Q: The target is the KEOPS complex Pcc1-like subunit from Methanomicrobium sp.

Target sequence: MKITGEISTQHTHPECVAKALDTDNMPYMKTAVRENTVVFTIESEKIRSVVATTDDYLMNLKIAQDMCEIEKDKKTAEKDRKHN

Starting antibody Fv, numbered sequentially along each chain: VH: EVQLVQSGAEVKKPGESLRISCKGSGYTFKYYFISWVRQMPGKGLEWMGRIIALTGGTNYSPSFQGHVTLSADKSISTAYLQWSSLKASDTAIYYCARHNFRRRSGEYSWGQGTLVTVSS VL: DIQMTQSPSSLSASVGDRVTITCRASQSIYNYLNWYQQKPGKAPKLLIYAASNLQSGVPSRFSGRLSGTDFTLTISSLQPEDFATYYCQQLFERPFTFGQGTKVEIK

Predicted starting complex, target first:
Amino acid sequence: MKITGEISTQHTHPECVAKALDTDNMPYMKTAVRENTVVFTIESEKIRSVVATTDDYLMNLKIAQDMCEIEKDKKTAEKDRKHN
Amino acid sequence: EVQLVQSGAEVKKPGESLRISCKGSGYTFKYYFISWVRQMPGKGLEWMGRIIALTGGTNYSPSFQGHVTLSADKSISTAYLQWSSLKASDTAIYYCARHNFRRRSGEYSWGQGTLVTVSS
Amino acid sequence: DIQMTQSPSSLSASVGDRVTITCRASQSIYNYLNWYQQKPGKAPKLLIYAASNLQSGVPSRFSGRLSGTDFTLTISSLQPEDFATYYCQQLFERPFTFGQGTKVEIK
């Protein structure tokens, strides 16, 4: 059995989110950025591995999203203050 | 400085319930996992599971699924490990460990441990 | 579940000795491995993360290497404070299992 999966999510800061999630060279999963979308793909022959990896990814996605919103908001505020 | 302070030692009887705590400080609590690790007397370390307070999301080791419950209260930066019915085999030291969601990070800190003794 | 087989289970050594401890994973875990030191009555302490990265504040006599599924912790010149039990832990796939430990004792 060969299982493939894809999860696409839209983000204000997709590069930041994808970088926070993707530091791995795992052969059965990857993350990519297409415009404002972060695309997670997974390929495995083990159902339990697909379920566990996808669950971990979704948990980490929320963390990465929140952190990237905070960091980008700080940089924007600093830039605005300097121009004033 | 990151600190994890665990609740004090407990002496219990089989069948009793128990909740022990792990309070974090020096970092943004809700963005980091808290793992729980068991060490039975004279034995090695066993990963029990983890929780992330941001979402309340949990993962359990199959060995502990259904036997323990992990919870967290992000308003007081505290994670909990709970048994509804203790067994004598639950006698051990229980550690909490705070770590990054990225599994190759050096951000990994331990609490001092909580000794739980369960005897009739 | 991924099993981590640690060897030796214990060893005796003298101050100044080179000590090598090995963990073998039951499958590829890439570099998703931590090494910990635990002294009696104390919490574990992170020494090495990502198989080979020395944690801040850890002496440079500690090093980690990997080859395939074999991971080694080396203490280049054993010091009195290094007598402890050492554990590896894989962080590749839940449950995040530990090796059984290696106790380093005074000869």
């Amino acid at each position: 059995m060969k299982i493939t999966g894809e999860i696409s999510t839209q983000h204000t800061h997709p590069e930041c989110v994808a970088k926070a999630l993707d530091t791995d060279n795992m052969p059965y999963m990857k993350t990519a950025v297409r415009e404002n979308t972060v695309v997670f793909t997974i390929e495995s022959e083990k159902i339990r591995s697909v379920v566990a990896t996808t669950d971990d990814y979704l948990m980490n996605l929320k963390i990465a999203q929140d952190m990237c919103e905070i960091e980008k908001d700080k940089k924007t505020a600093e830039k605005d203050r300097k121009h004033n | 400085e990151v600190q994890l302070v665990q609740s004090g030692a407990e002496v219990k009887k089989p069948g009793e319930s128990l909740r022990i705590s792990c309070k974090g400080s020096g970092y943004t609590f809700k963005y980091y996992f808290i793992s729980w690790v068991r060490q039975m007397p004279g034995k090695g370390l066993e990963w029990m599971g983890r929780i992330i307070a941001l979402t309340g999301g949990t993962n359990y080791s199959p060995s502990f699924q259904g036997h323990v419950t992990l919870s967290a209260d992000k308003s007081i930066s505290t994670a909990y490990l709970q048994w509804s019915s203790l067994k004598a085999s639950d006698t051990a030291i229980y550690y909490c460990a705070r770590h990054n969601f990225r599994r190759r990070s050096g951000e990994y800190s331990w609490g001092q441990g909580t000794l739980v003794t369960v005897s009739s | 579940d991924i099993q981590m087989t640690q060897s030796p289970s214990s060893l005796s050594a003298s101050v100044g000795d080179r000590v090598t401890i090995t963990c073998r994973a039951s499958q590829s875990i890439y570099n998703y491995l931590n090494w910990y030191q635990q002294k009696p009555g104390k919490a574990p302490k992170l020494l090495i993360y990502a198989a080979s990265n020395l944690q801040s504040g850890v002496p440079s006599r500690f090093s980690g290497r990997l080859s395939g599924t074999d991971f080694t912790l080396t203490i280049s010149s054993l010091q009195p404070e290094d007598f402890a039990t050492y554990y590896c832990q894989q962080l590749f796939e839940r449950p995040f299992t530990f090796g059984q430990g290696t106790k380093v004792e005074i000869k």

A: All structures here are computed, and every statement about binding rests on assessing those modelled interfaces, not on measurement.

Q: What does VL R94N, in CDR-L3, do in the first round?

A: It is predicted to impair binding. Arginine forms salt bridges with target D55 and D56 and hydrogen-bonds to the backbone of target A52. Asparagine only grazes D56, probably because it is short and uncharged. The starting design remains the running best.

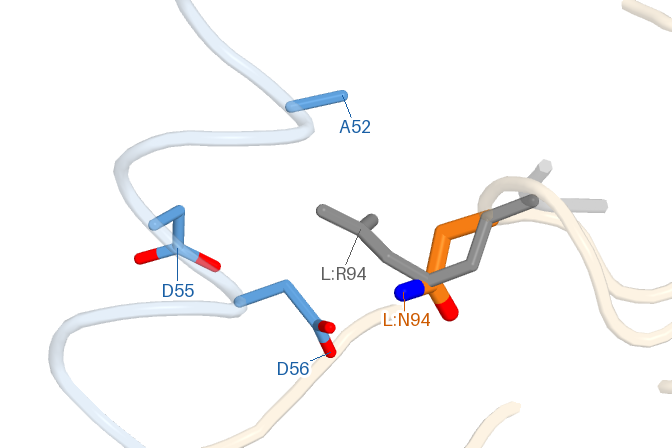
VL R94N near target A52, D55 and D56, with the old side chain gray, the new one orange and target residues blue. Each close-up shows one of several predicted models, with close polar atoms joined by dashes; only those that persist from model to model count as bonds in the text.

Q: What about VH R102Q, in CDR-H3?

A: Predicted affinity is higher. Glutamine gives up arginine's packing against target A20 but keeps the hydrogen bond to its backbone and adds one to target T23. A neutral amide, able to donate and accept hydrogen bonds, seems to suit this helical stretch. This becomes the running best.

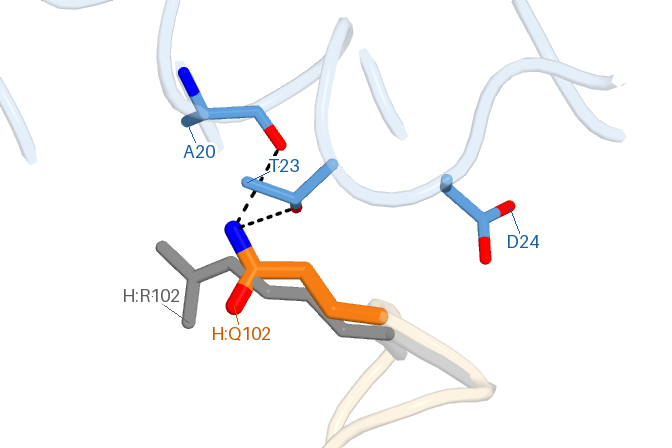
VH R102Q beside target A20, T23 and D24.

Q: How does VH Q102N fare together with VL R94L?

A: The pair ranks far worse, and Q102 and R94 stay. No reliable pose emerges, so the new contacts are unknown. Shorter asparagine might not reach target A20 and T23, and leucine cannot form salt bridges with target D55 and D56, but the two effects cannot be separated.

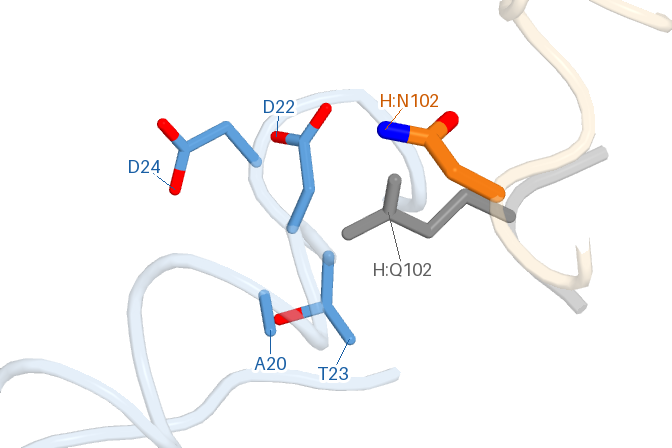
VH Q102N with target A20, D22, T23 and D24.

Q: And VL Y30D in CDR-L1, with VL L91R in CDR-L3?

A: The predicted effect is negative, so neither is kept. Tyrosine rests against target P27 in a loop, whereas aspartate hardly reaches it. Neither residue at VL 91 makes a consistent target contact. Losing the ring against proline is a plausible cost, though the arginine could also matter.

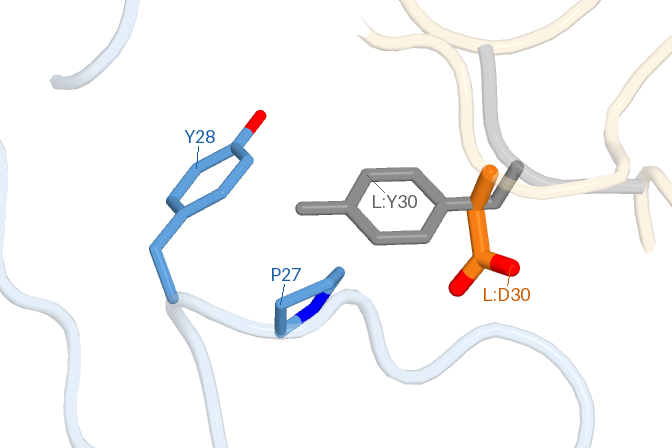
VL Y30D near target P27 and Y28.

Q: What happens with VH G57D, in CDR-H2?

A: It is predicted to be strongly deleterious and is dropped. Glycine only brushes target M59. Aspartate packs against it, but VL Y32 loses a hydrogen bond to the backbone of target N25. A side chain here may distort the loop or shift the docking.

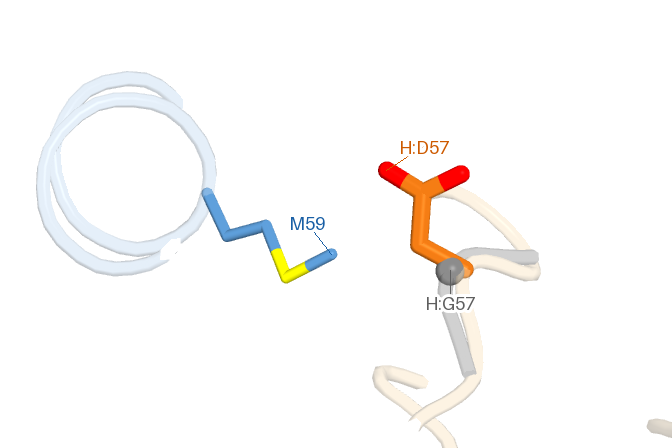
VH G57D beside target M59.

Q: How does VH N59Y, in the same loop, compare?

A: It ranks worse, and asparagine stays. Asparagine lies just within reach of target D55, D56 and M59, while tyrosine finds no lasting contact, although VL R94 gains packing against target D56. The ring may fit poorly, but these contacts explain little.

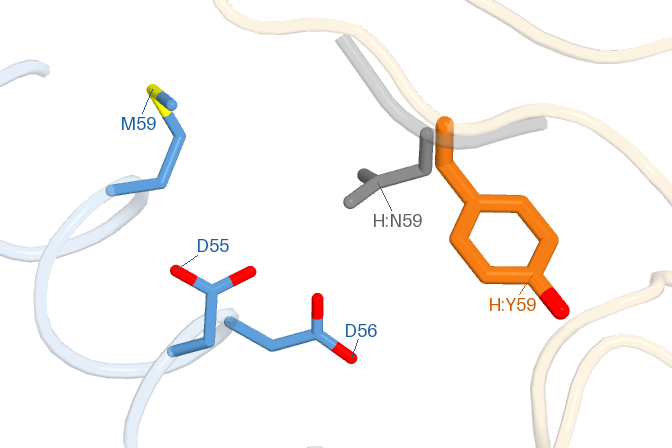
VH N59Y near target D55, D56 and M59.

Q: What comes of VH Y31W, in CDR-H1?

A: It is predicted to improve binding and joins the running best. Tryptophan retains tyrosine's packing on target D66, M67 and I70 and adds a hydrogen bond to D66. VH K30 also gains a salt bridge with target D66, and VH F101 packs against target A20. The indole, a broad ring with an NH donor, seems suited to a helix face mixing nonpolar and acidic residues.

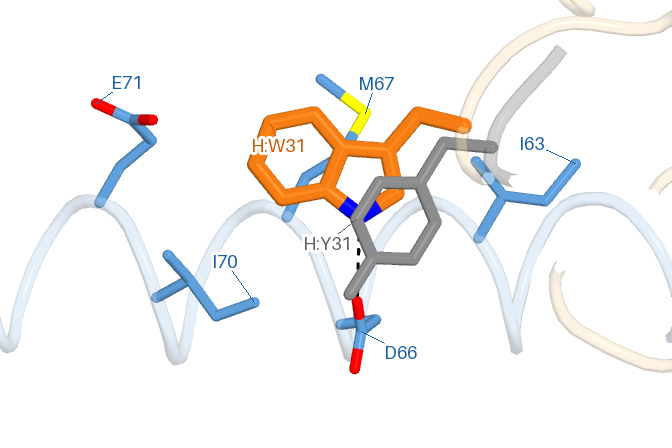
VH Y31W with target I63, D66, M67, I70 and E71.

Q: What about VH I52D in CDR-H2, with VH R103K in CDR-H3?

A: Predicted affinity is much lower, and both are discarded. Isoleucine packs on target M59 and I63, while R103 holds target D24 through a salt bridge, packing and a backbone hydrogen bond. The variant has no dependable pose. A charge against that nonpolar patch could be costly, as could losing arginine's geometry, but neither is tested alone.

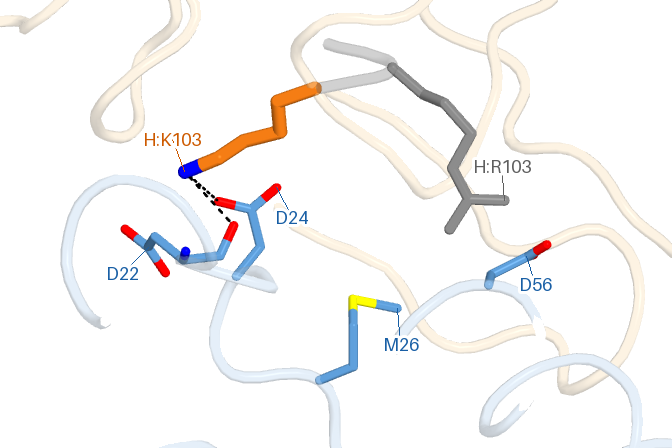
VH R103K near target D22, D24, M26 and D56.

Q: How does VH R50Y, in CDR-H2, turn out?

A: It is predicted to impair binding severely, so arginine stays. R50 forms a salt bridge with target D56, which tyrosine cannot supply, and the variant cannot be placed with confidence. That suggests the charge pair is an anchor, though the ring's bulk may also interfere.

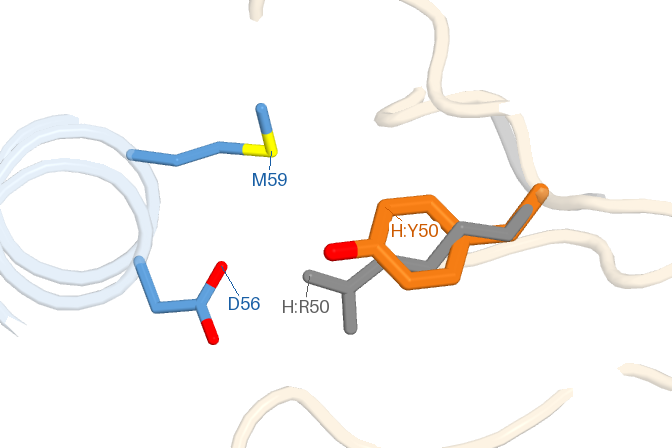
VH R50Y laid onto the earlier design's pose, with target D56 and M59.

Q: What does VH G57M do?

A: It ranks far worse, and glycine is retained. Methionine packs against target M59, which glycine scarcely meets, but VH K30 and W31 lose their polar bonds to target D66, and VL Y32 loses its bond to target N25. Since charged and nonpolar replacements both fare badly, glycine's small size or backbone freedom probably matters.

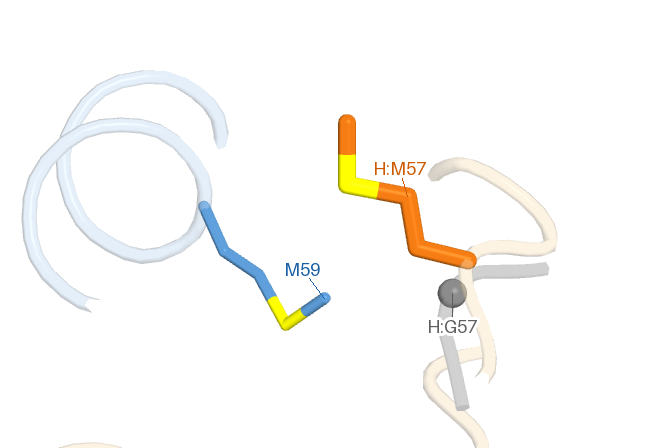
VH G57M beside target M59.

Q: And VH F33Y in CDR-H1, with VL Y32L in CDR-L1?

A: Together they are predicted to be beneficial, and both enter the running best. VH Y33 keeps phenylalanine's packing on target M59 and I63 and adds a hydrogen bond to target N60. VL L32 still packs on target M26 but lacks tyrosine's bonds to the backbone of target D24 and N25.

Elsewhere, VH W31 gains packing on target I63, VH R103 gains a bond to the target D24 backbone, VH Q102 swaps its bond to target T23 for packing, and VH I52 loses packing on target M59. The new hydroxyl may help, but neither replacement can be credited alone.

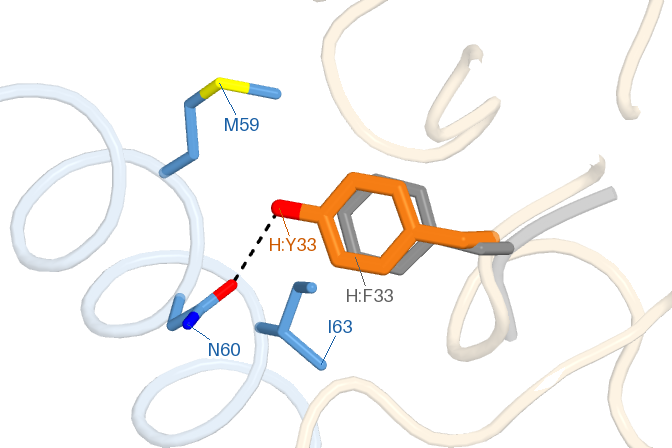
VH F33Y with target M59, N60 and I63.

Q: What is the effect of VH R104N, in CDR-H3?

A: It is predicted to be neutral, leaving the running best unchanged. Arginine hydrogen-bonds to the backbone of target T23 and N25, whereas asparagine merely skims target T23 and D24. Those bonds apparently add little overall, perhaps because water can replace them.

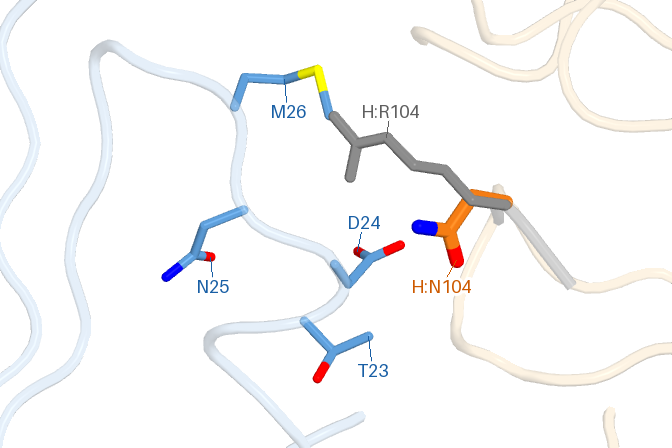
VH R104N near target T23, D24, N25 and M26.

Q: And its neighbor, with VH R103F?

A: The predicted effect is strongly negative, and arginine stays. Its salt bridge, hydrogen bonds and packing with target D24 all vanish, and phenylalanine finds no stable partner. VH F101 gains packing on target A64 and M67, but VH W31, Q102 and R104 each lose a contact. Gripping D24 probably helps position the whole loop.

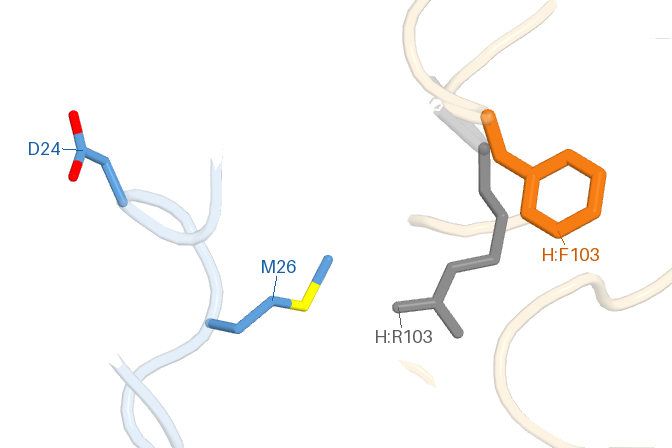
VH R103F near target D24 and M26.

Q: How does VH L54A, in CDR-H2, fare?

A: Predicted affinity is lower, so leucine is kept. It packs on target K62, I63 and D66, while alanine makes no sustained contact. VH K30 and W31 also lose their polar bonds to target D66, suggesting that leucine's bulk steadies its neighbors against the helix.

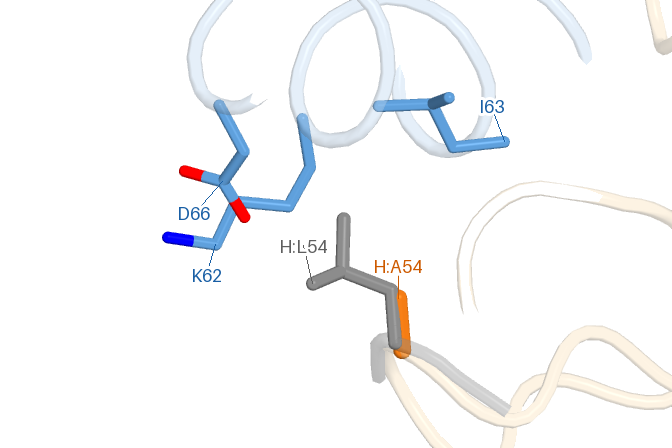
VH L54A with target K62, I63 and D66.

Q: What about VH Y33K?

A: It is predicted to be deleterious, and tyrosine remains. Lysine keeps a hydrogen bond to target N60 but loses the packing on target M59 and I63, although VH I52 regains M59. The bond alone appears insufficient without a ring covering that nonpolar surface.

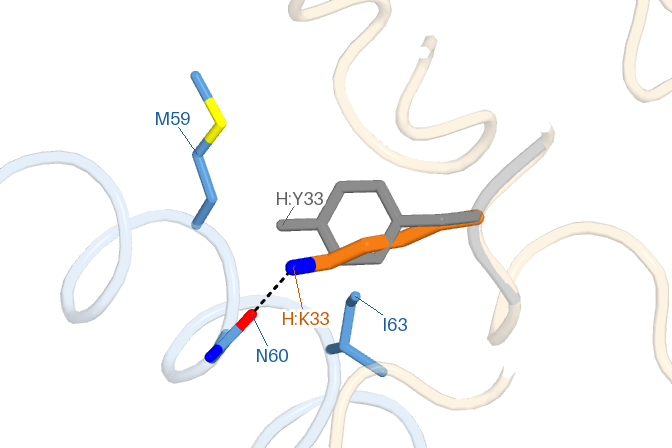
VH Y33K with target M59, N60 and I63.

Q: What happens when VH L54A is combined with VH R104K?

A: The combination ranks worse and is not kept. Alanine again loses leucine's packing, and VH K30 and W31 lose their contacts with target D66. Lysine trades arginine's backbone hydrogen bonds for glancing contact with target T23 through M26. L54A alone already ranks worse, so it may account for the result.

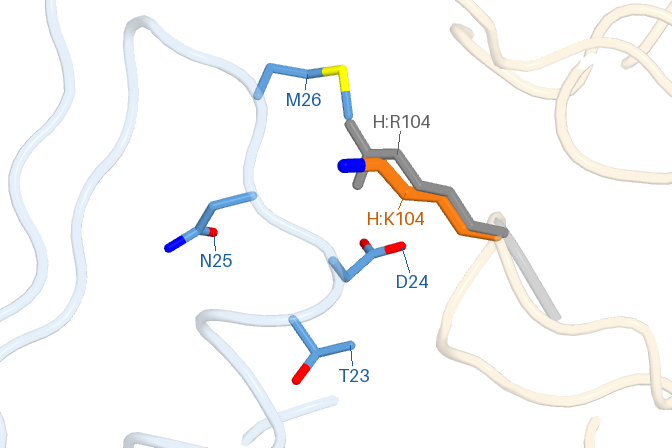
VH R104K near target T23, D24, N25 and M26.

Q: Which design is best overall?

A: The one carrying VH Y31W, F33Y and R102Q with VL Y32L. It ranks far better than the start, and its interface is predicted with confidence.

Its sequence is: VH: EVQLVQSGAEVKKPGESLRISCKGSGYTFKWYYISWVRQMPGKGLEWMGRIIALTGGTNYSPSFQGHVTLSADKSISTAYLQWSSLKASDTAIYYCARHNFQRRSGEYSWGQGTLVTVSS VL: DIQMTQSPSSLSASVGDRVTITCRASQSIYNLLNWYQQKPGKAPKLLIYAASNLQSGVPSRFSGRLSGTDFTLTISSLQPEDFATYYCQQLFERPFTFGQGTKVEIK

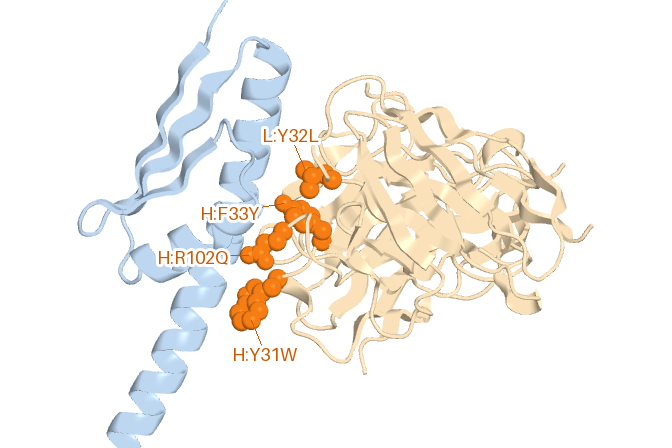
The whole final complex, with the target pale blue, the binder pale orange and side chains that differ from the start as orange spheres.

Q: What does this target want from a binder?

A: The predictions favor arginines facing its aspartates: VH R50 at target D56, VL R94 at target D55 and D56, and VH R103 at target D24. Along the target helix from M59 to I70, they favor nonpolar bulk from VH I52 and L54, and rings that also hydrogen-bond, VH W31 to target D66 and VH Y33 to target N60. Neutral glutamine suits VH 102, near target A20 and T23. VL Y30, L32 and F92 cover the target loop from M26 to Y28 with aromatic or nonpolar side chains.

VH 104 appears more tolerant, accepting asparagine. The predictions argue against removing the anchoring arginines, shrinking VH L54, trading the VH 33 ring for lysine, putting tyrosine at VH 59 or adding a side chain at VH G57, where extra local contact comes with losses elsewhere.